The binder covered a broad patch on an N-acetyltransferase domain-containing protein from Brachybacterium. The patch took in the exposed edge of a β-strand, the face of a nearby helix, and the largely hydrophobic sheet surface beside them.

Target sequence: MWPSVFGPVADEHQWRTGFWEQHRGRADFRLITAEGGDSLLGFAWGCTGERGQWWADMVHAAIEADADDWVGGHFEVVELAVGPEHRGSGLGGALFDALLADLEHDRALLQTDVDPDGAGHRLYRRRGWTVLGELSPGKVIMGTRLAA

Starting binder, a 64-residue minibinder: SPDYSLYIYELNEDGELVQVEKISPNDGSRKKSLVFLNQKDVFEQIEDFRRRYPDDFDRDFPIR

Predicted structure:
């Protein structure tokens, strides 16, 4: 029953194909990896977001003030992941800082867990990111202005 | 001292992932590099990482 309707292989294949195809073709794609020995320890990636893209339009609708100034031509931080053995070591910050370095964008956006004590939320807050609105249950939008 | 390096990848004109920079954490030095990586190897490592650690707290796009 479950594999015949929502088989994990079919869903995972479609997810991988659609996710990378959707994002790898966007402008200013950038991927940072942290590699030690032969192991991937963490990664972060992002790209330019534009109005008309599903996430960008959801974010535009959810930002209460100055949504037109925030959304469109922004850098989207799409994913930041750190292996559990390396959490609390500064690796997440190093990946994040490298992802945002020397960008031409004047602002960046991401979504994260609503919990202000979550590791991601703390990392972004320490870097001057602020909450701009609630995107969905359990998720907030954070943003920052990037130096010119 | 950290036992890792950071690698920066971008897409070339053909949509292929290219390692454009390596950052050494020990002295912060940056090396310009022009390396054409097998996109499957890098993306497969990321997918293996996600399978190993499915509770990634900073994944922002839940496509599934």
């Amino acid at each position: 029953m479950w594999p015949s309707v929502f088989g994990p292989v079919a869903d995972e294949h479609q997810w991988r194909t659609g996710f990378w195809e959707q994002h790898r073709g966007r402008a200013d794609f950038r991927l940072i990896t942290a590699e030690g020995g032969d192991s991937l320890l963490g990664f972060a990636w992002g790209c330019t977001g534009e109005r008309g893209q599903w996430w960008a339009d959801m974010v535009h609708a959810a930002i209460e003030a100055d949504a037109d100034d925030w959304v469109g031509g922004h850098f989207e931080v799409v994913e930041l992941a750190v292996g559990p053995e390396h959490r609390g070591s500064g690796l997440g910050g190093a990946l994040f800082d490298a992802l945002l370095a020397d960008l031409e964008h004047d602002r960046a956006l991401l979504q994260t867990d609503v919990d202000p004590d979550g590791a991601g939320h703390r990392l972004y807050r320490r870097r001057g990111w602020t909450v701009l609105g609630e995107l969905s249950p359990g998720k907030v939008i954070m943003g920052t202005r990037l130096a010119a | 001292s950290p036992d890792y390096s950071l690698y920066i990848y971008e897409l070339n004109e053909d949509g292929e992932l290219v390692q454009v920079e390596k950052i050494s954490p020990n002295d912060g030095s940056r090396k310009k590099s022009l390396v054409f990586l097998n996109q499957k190897d890098v993306f497969e490592q990321i997918e293996d990482f996600r399978r190993r650690y499915p509770d990634d707290f900073d994944r922002d796009f839940p496509i599934r």

All structures and outcomes described here came from computational prediction, and none was tested experimentally.

At the start, the binder's first strand paired with the target's Leu31, Thr33 and Glu35, its helix lay across the target's Trp20 and Phe43, and its tail reached the target's Trp15 and Val78. Each mutant was built from and compared with the template, meaning the best design up to that point.

## Mutant 1: strand, helix and tail

The mutant carrying Y7K, I46L, D60Q and P62I was predicted to bind more strongly than the starting template. Binder Lys7 kept the tyrosine's backbone pairing with target Thr33 and added a salt bridge to target Glu35. In the tail, where Asp60 had only grazed the surface, Gln60 formed a backbone hydrogen bond with target Val78 and packed against target Gln111. Binder Leu46 kept the isoleucine's contacts with target Leu31 and Phe43, though not Trp20, and binder Ile62 found no lasting partner. The new polar contacts plausibly helped, but no single mutation could be credited. All four were carried forward.

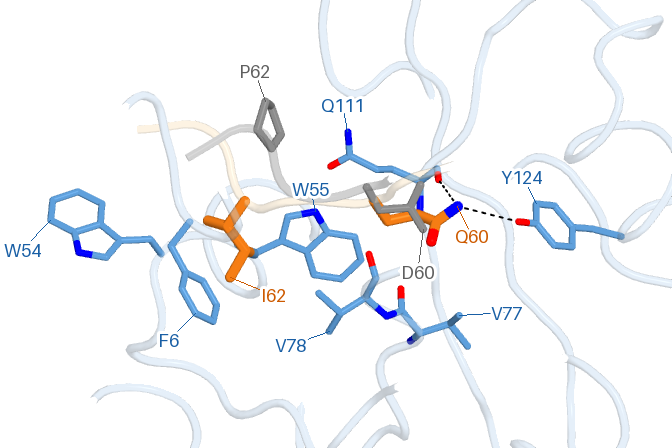
D60Q and P62I near target Trp55, Val78 and Gln111, with old side chains in gray, new ones in orange and target residues in blue. The close-ups each come from a single predicted structure, whose polar contacts are dashed; a bond that most other predictions lack is treated as absent in the text.

## Mutant 2: two helix positions

Against the template, the Q39E and Q45M mutant won on predicted affinity. Binder Gln39 had no stable contact in the template, whereas Glu39 formed a salt bridge with target Arg24 and a hydrogen bond with target Trp20. A carboxylate suits this pair, since both side chains donate hydrogen bonds and one is positive. Binder Met45 settled against target Leu40, which the glutamine had only brushed. This mutant became the template.

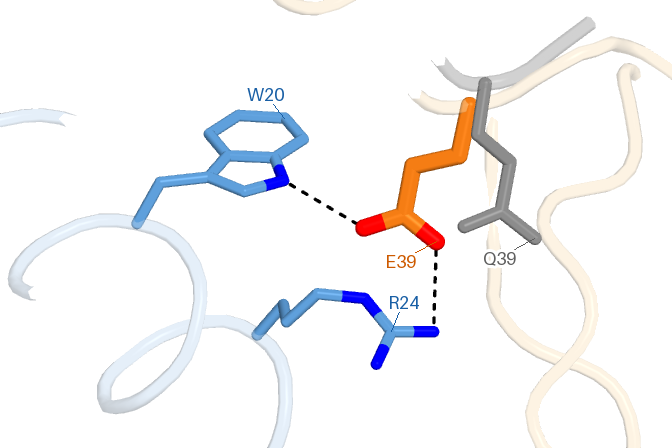
Q39E with target Trp20 and Arg24.

## Mutant 3: position 43

The predicted effect of F43T on binding was negative. The binder's phenylalanine had lain against His13, Arg16, Thr17 and Trp20 on the target helix, while threonine scarcely reached Trp20. Neighbouring binder Glu44 also lost its hold on target His13. A small polar side chain apparently could not replace the ring's broad surface, so Phe43 stayed.

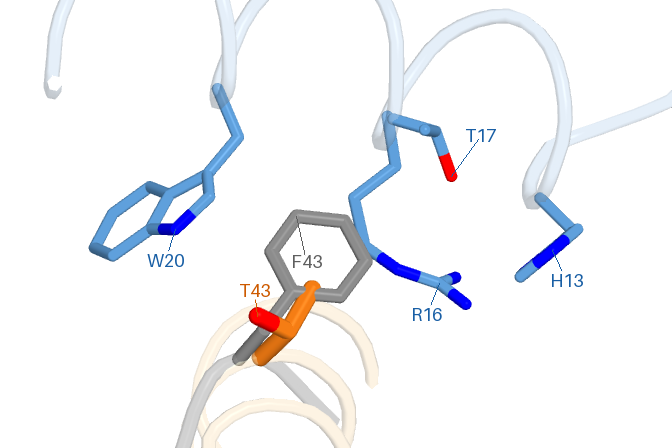
F43T with target His13, Arg16, Thr17 and Trp20.

## Mutant 4: charged positions

The binder was changed by Y4R, K7E, E39R and R59N, and predicted binding was severely impaired. Binder Glu7 now faced a like charge in target Glu35, and binder Arg39 lost the salt bridge to target Arg24. Binder Asn59 gave up the arginine's bridge to target Glu79, while binder Arg4 lacked the tyrosine's contact with target Leu91. The binder shifted on the surface, probably in part because its charges no longer complemented the target's. The template was retained.

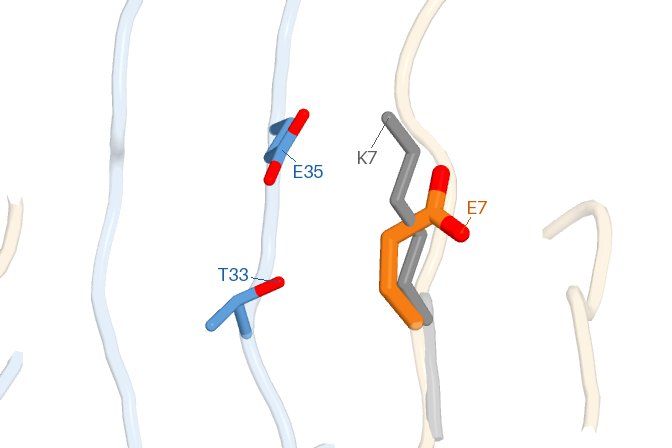
K7E with target Thr33 and Glu35.

## Mutant 5: position 5

The S5F mutant brought no clear gain or loss in predicted binding. Both serine and phenylalanine paired with target Glu35 through the backbone, an interaction that needs no particular side chain, and the ring added no contact. The binder kept Ser5.

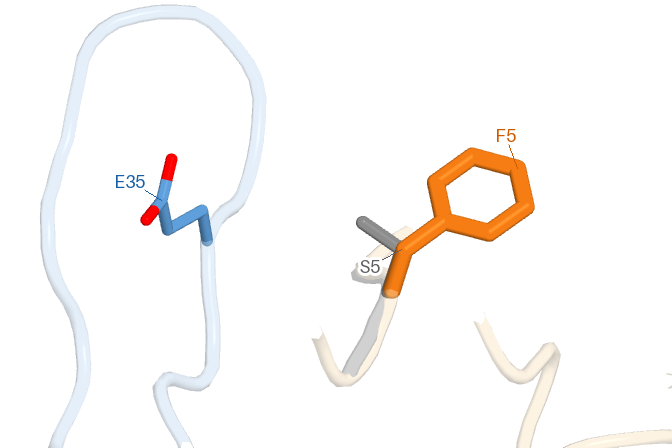
S5F beside target Glu35.

## Mutant 6: positions 11 and 49

With L11Y and F49W, binding was predicted to be far weaker than the template's. Binder Tyr11 still touched target Arg24 and Phe29, and binder Trp49 occupied the phenylalanine's site, lined by target Leu40 to Phe43 and Ala81 to Gly83. These unchanged partners did not explain the loss. The larger rings may have disturbed the fit, since binder Glu39 lost its bond to target Trp20 and binder Phe43 left target His13. Neither mutation was kept.

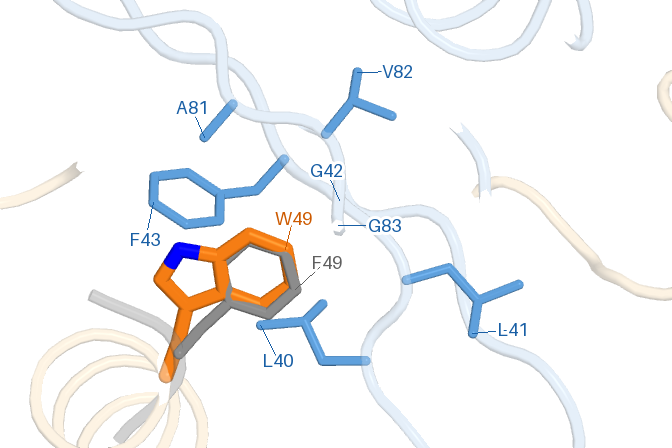
F49W among target Leu40 to Phe43 and Ala81 to Gly83.

## Mutant 7: around the helix centre

The K7E, L46E, E47M and I63N mutant lost to the template on predicted affinity. Binder Leu46 had packed against target Trp20, Leu31 and Phe43. Glutamate kept only the last and brought a negative charge close to target Glu79, while binder Glu7 again faced target Glu35. Binder Met47 could not form the glutamate's salt bridge with target Arg16, and binder Asn63 lost the isoleucine's packing on that arginine. The binder moved, perhaps pushed by the like charges, and the mutant was set aside.

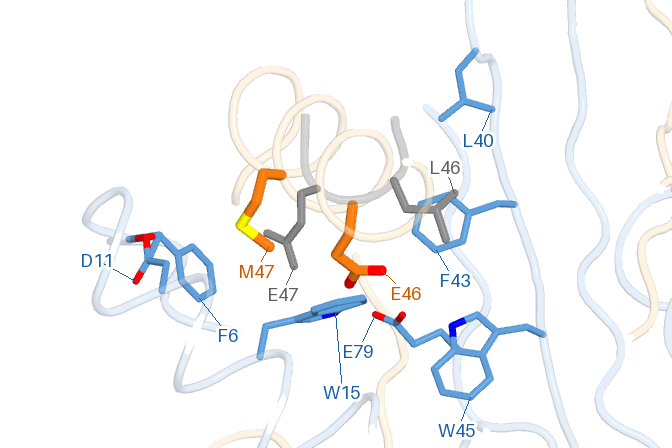
L46E and E47M near target Phe6, Trp15, Phe43 and Glu79.

## Mutant 8: positions 57 and 58

Together, F57A and D58R had a negative effect on computed binding. Binder Phe57 had packed against target Leu80, Val82, Ala119 and Gly120, a nonpolar site where alanine made no lasting contact. Binder Asp58 had paired with the backbone of target Leu80 and hydrogen-bonded to target Thr112 and Tyr124, and arginine kept none of this. Either loss could have loosened this short strand, and the binder changed position. Both original residues stayed.

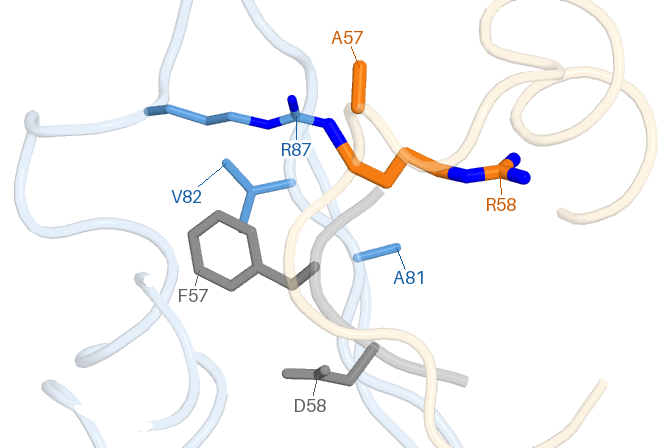
D58R and F57A near target Ala81, Val82 and Arg87, with the old binder laid onto the new pose.

## Mutant 9: four scattered positions

The binder received L6Y, G15V, F49I and D56E, and a large drop in predicted binding followed. The mutant could not be placed reliably on the target, so its contacts were unknown. In the template, binder Leu6 had packed against target Ile32, Ala34 and Ala94, and the backbone of binder Gly15 had bonded to target Arg24. Binder Phe49 had filled its hydrophobic site, and binder Asp56 had formed a salt bridge with target Arg87. Changes of shape might have upset any of these, and none was adopted.

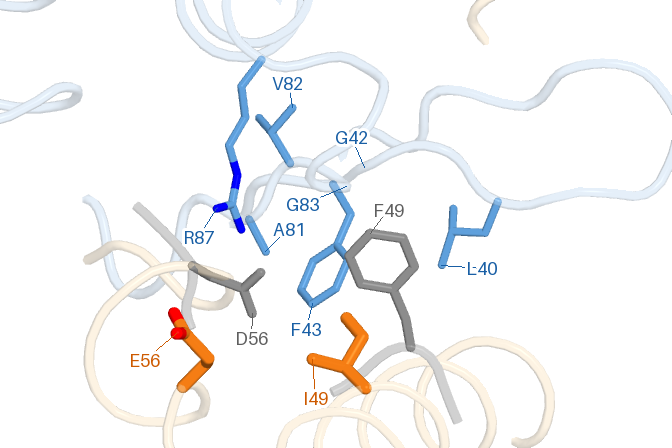
F49I and D56E near target Leu40, Phe43, Val82 and Arg87, with the mutant laid onto the template's pose.

## Mutant 10: helix and tail

The F49R, R59Y, I62F and R64K mutant was dropped, as it was predicted to bind much worse. Binder Arg49 hydrogen-bonded to the backbone of target Leu41 but abandoned the phenylalanine's packing on target Ala81 to Gly83, suggesting that this site suited a charged chain poorly. Binder Tyr59 and Lys64 lost the arginines' salt bridges to target Glu79 and Glu12, respectively. Binder Phe62 found new packing on target Phe19, His23, Trp54 and Trp55, but that did not rescue the combination.

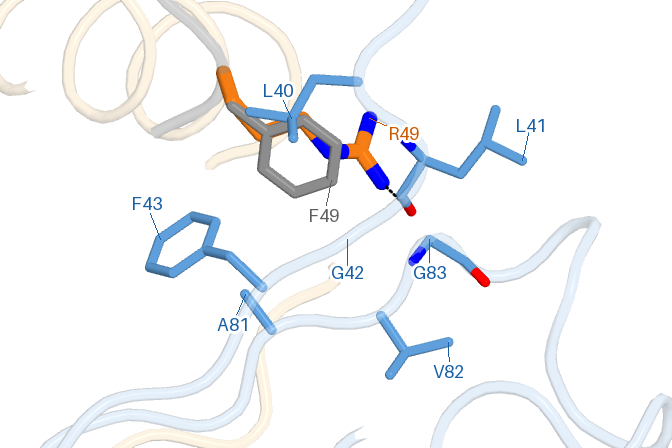
F49R among target Leu40 to Phe43 and Ala81 to Gly83.

## Mutant 11: position 11

The L11I mutant's predicted binding was stronger than the template's. Isoleucine packed against target Arg24 and Phe29 just as leucine had, and salt bridges from binder Glu10 to target Arg30 and from binder Asp56 to target Arg87 actually disappeared. The contacts therefore did not explain the gain. One possibility is that β-branched isoleucine, which favors strands, steadied this part of the binder. This mutant became the template.

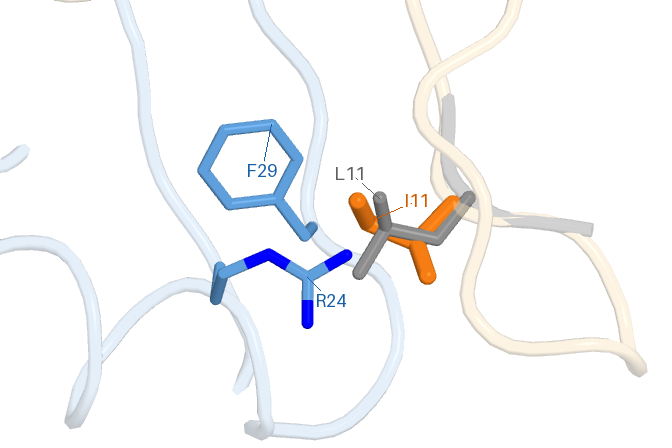
L11I with target Arg24 and Phe29.

## Mutant 12: strands and loops

Against the new template, the K7Q, Y53M, F57I and R64V mutant lost on predicted affinity. Binder Gln7 and Val64 kept their backbone hydrogen bonds but, being neutral, lost the salt bridges to target Glu35 and Glu12. Binder Ile57 still touched target Leu80 and Val82 but lacked the phenylalanine's reach to target Arg87 and Ala119. Binder Met53 matched the tyrosine's contacts with target Gly83 and Pro84. Lost charge pairing and reduced packing may both have contributed, and the template stood.

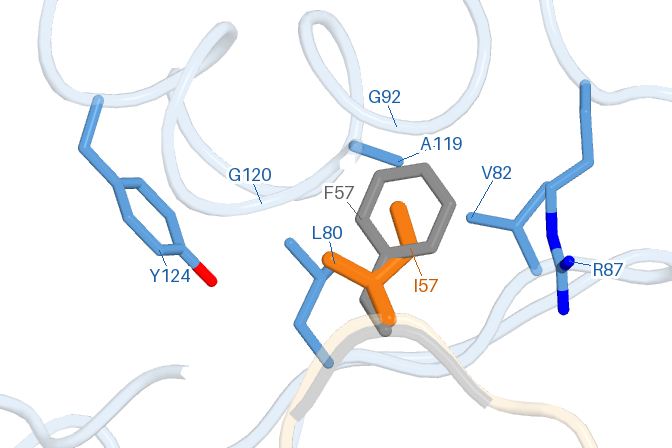
F57I near target Leu80, Val82, Arg87 and Ala119.

## Mutant 13: positions 47 and 64

The modelled effect of E47M with R64Q on binding was negative. Binder Met47 traded the glutamate's contacts with target His13 and Arg16, including the salt bridge, for packing on target Glu12 and Trp15. Binder Gln64 left target Glu12, and binder Phe43 slipped off target His13 and Thr17. The hold on the target helix seemed to have loosened, though this pair alone could not show which mutation was responsible. Neither was kept.

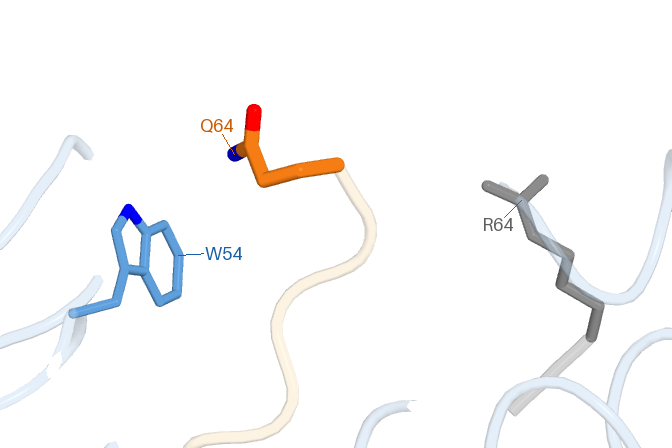
R64Q with target Trp54, with the old binder laid onto the new pose.

## Mutant 14: position 51

The binder was changed by R51K, with essentially no net effect on predicted binding. The arginine had only skimmed target His13, and the lysine only skimmed target Arg16. Exchanging positive side chains at the rim of the interface apparently mattered little, and Arg51 stayed.

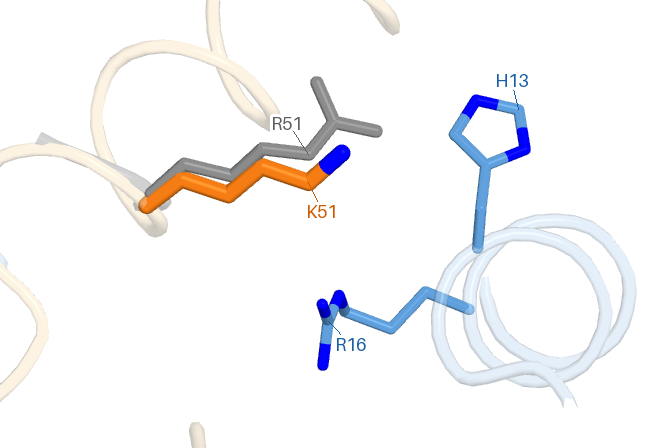
R51K near target His13 and Arg16.

## Mutant 15: position 64

The R64Q mutant was roughly level with the template in predicted binding. Glutamine lost the salt bridge to target Glu12 but kept the packing and backbone hydrogen bond there, and added a bond to the backbone of target Val9. The terminal charge thus looked dispensable, which pointed to E47M, alone or in combination, as the likelier problem in mutant 13. With nothing gained, Arg64 remained.

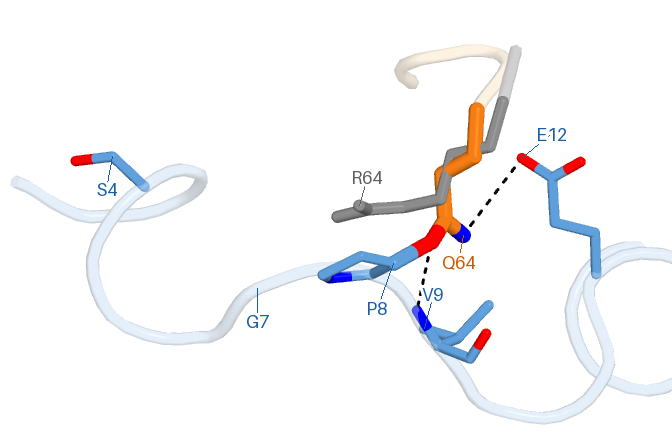
R64Q near target Pro8, Val9 and Glu12.

## Mutant 16: positions 50 and 57

For the R50K and F57E mutant, predicted binding was weaker than the template's. Binder Lys50 preserved the arginine's salt bridge to target Glu79 and its packing on target Phe43. Binder Glu57, however, lost the ring's packing on target Leu80, Val82, Arg87 and Ala119. A carboxylate is costly to bury among nonpolar groups, making F57E the more plausible cause, although it was not tested alone. The template was unchanged.

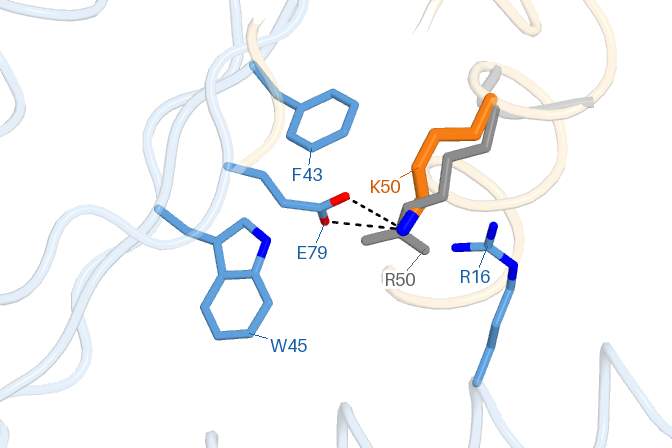
R50K with target Arg16, Phe43, Trp45 and Glu79.

## Mutant 17: second strand, helix and tail

The E16Q, L46R, R51M and F61I mutant lost heavily to the template on predicted affinity. Binder Arg46 formed a salt bridge with target Glu79 but left the leucine's hydrophobic site on target Trp20, Leu31 and Phe43. Binder Ile61 kept contact with target Glu79 but lost the phenylalanine's packing on target Trp15, Arg16 and Phe19. Binder positions 16 and 51 had little contact before or after. The binder shifted, probably because of the lost packing, and the mutant was discarded.

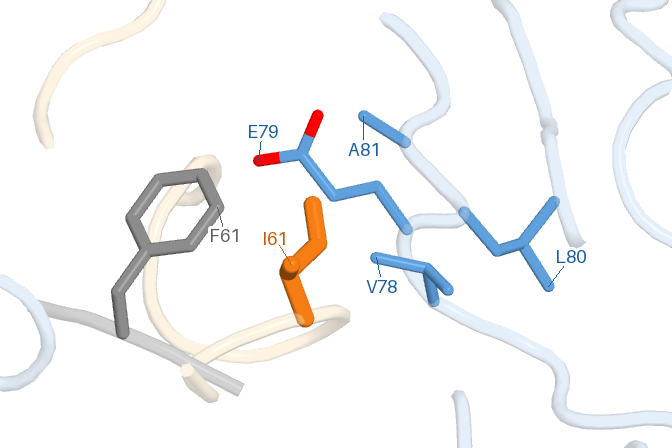
F61I near target Val78 to Ala81, with the old binder laid onto the new pose.

## Mutant 18: position 39

On its own, E39Q had a negative effect on predicted binding. Glutamine still hydrogen-bonded to target Arg24 but lost the salt bridge and the bond to target Trp20. Because the two side chains are so similar in shape, this reversal suggested that the charge itself helped, despite the nearby target Glu21, and that Q39E had contributed in mutant 2. The binder kept Glu39.

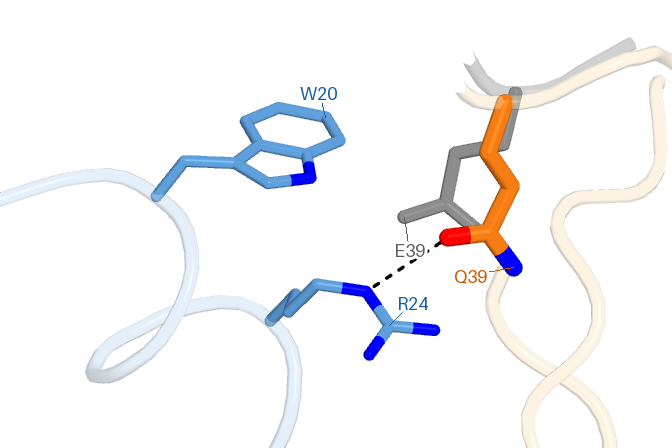
E39Q with target Trp20 and Arg24.

## Mutant 19: position 4

The binder was changed by Y4M, and predicted binding was impaired. Tyrosine had spanned target Leu41 and Leu91, whereas methionine, like arginine in mutant 4, reached only Leu41. Binder Leu6 also lost contact with target Ile32. A broad ring seemed to suit this patch better than a flexible chain, so Tyr4 stayed.

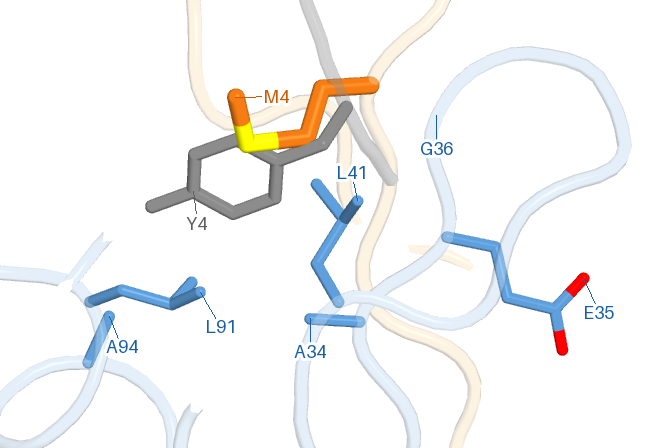
Y4M near target Leu41, Leu91 and Ala94.

## What the predictions favored

The best design overall was mutant 11, which carried Y7K, L11I, Q39E, Q45M, I46L, D60Q and P62I. It had a confidently modelled interface and was predicted to bind far better than the starting binder.

Final sequence: SPDYSLKIYEINEDGELVQVEKISPNDGSRKKSLVFLNEKDVFEMLEDFRRRYPDDFDRQFIIR

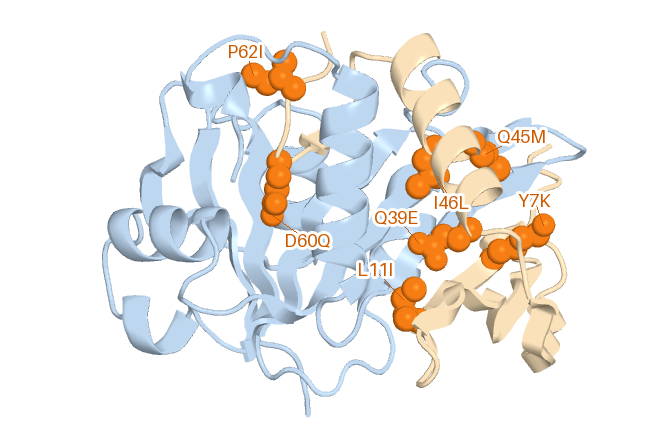
The whole final complex, with the target in pale blue, the binder in pale orange and side chains that differ from the start as orange spheres.

The predictions favored a binder that paired its backbone with the target at Leu31 to Glu35 and at Val78 to Leu80, and covered the surrounding surface with well-fitted hydrophobic side chains. Single mutations supported aromatic rings at binder position 4, against target Leu41 and Leu91, and at binder position 43, against the target helix, along with isoleucine at binder position 11. Combined mutations suggested, less firmly, keeping the binder's Leu46 and its phenylalanines at 49, 57 and 61.

Around that packing, the predictions favored complementary charges, most clearly binder Glu39 facing target Arg24. Binder Lys7 opposite target Glu35, binder Glu47 opposite target Arg16, and positive residues at binder positions 50 and 59 near target Glu79 fitted the same pattern, though none was tested alone. Binder positions 5, 51 and 64 tolerated the single substitutions tried. The changes to avoid, by these predictions, were shrinking the anchoring rings, enlarging the ring at binder position 49, putting charges into the hydrophobic sites at binder positions 46, 49 and 57, and reversing or removing the charge at binder positions 7, 39 and 47.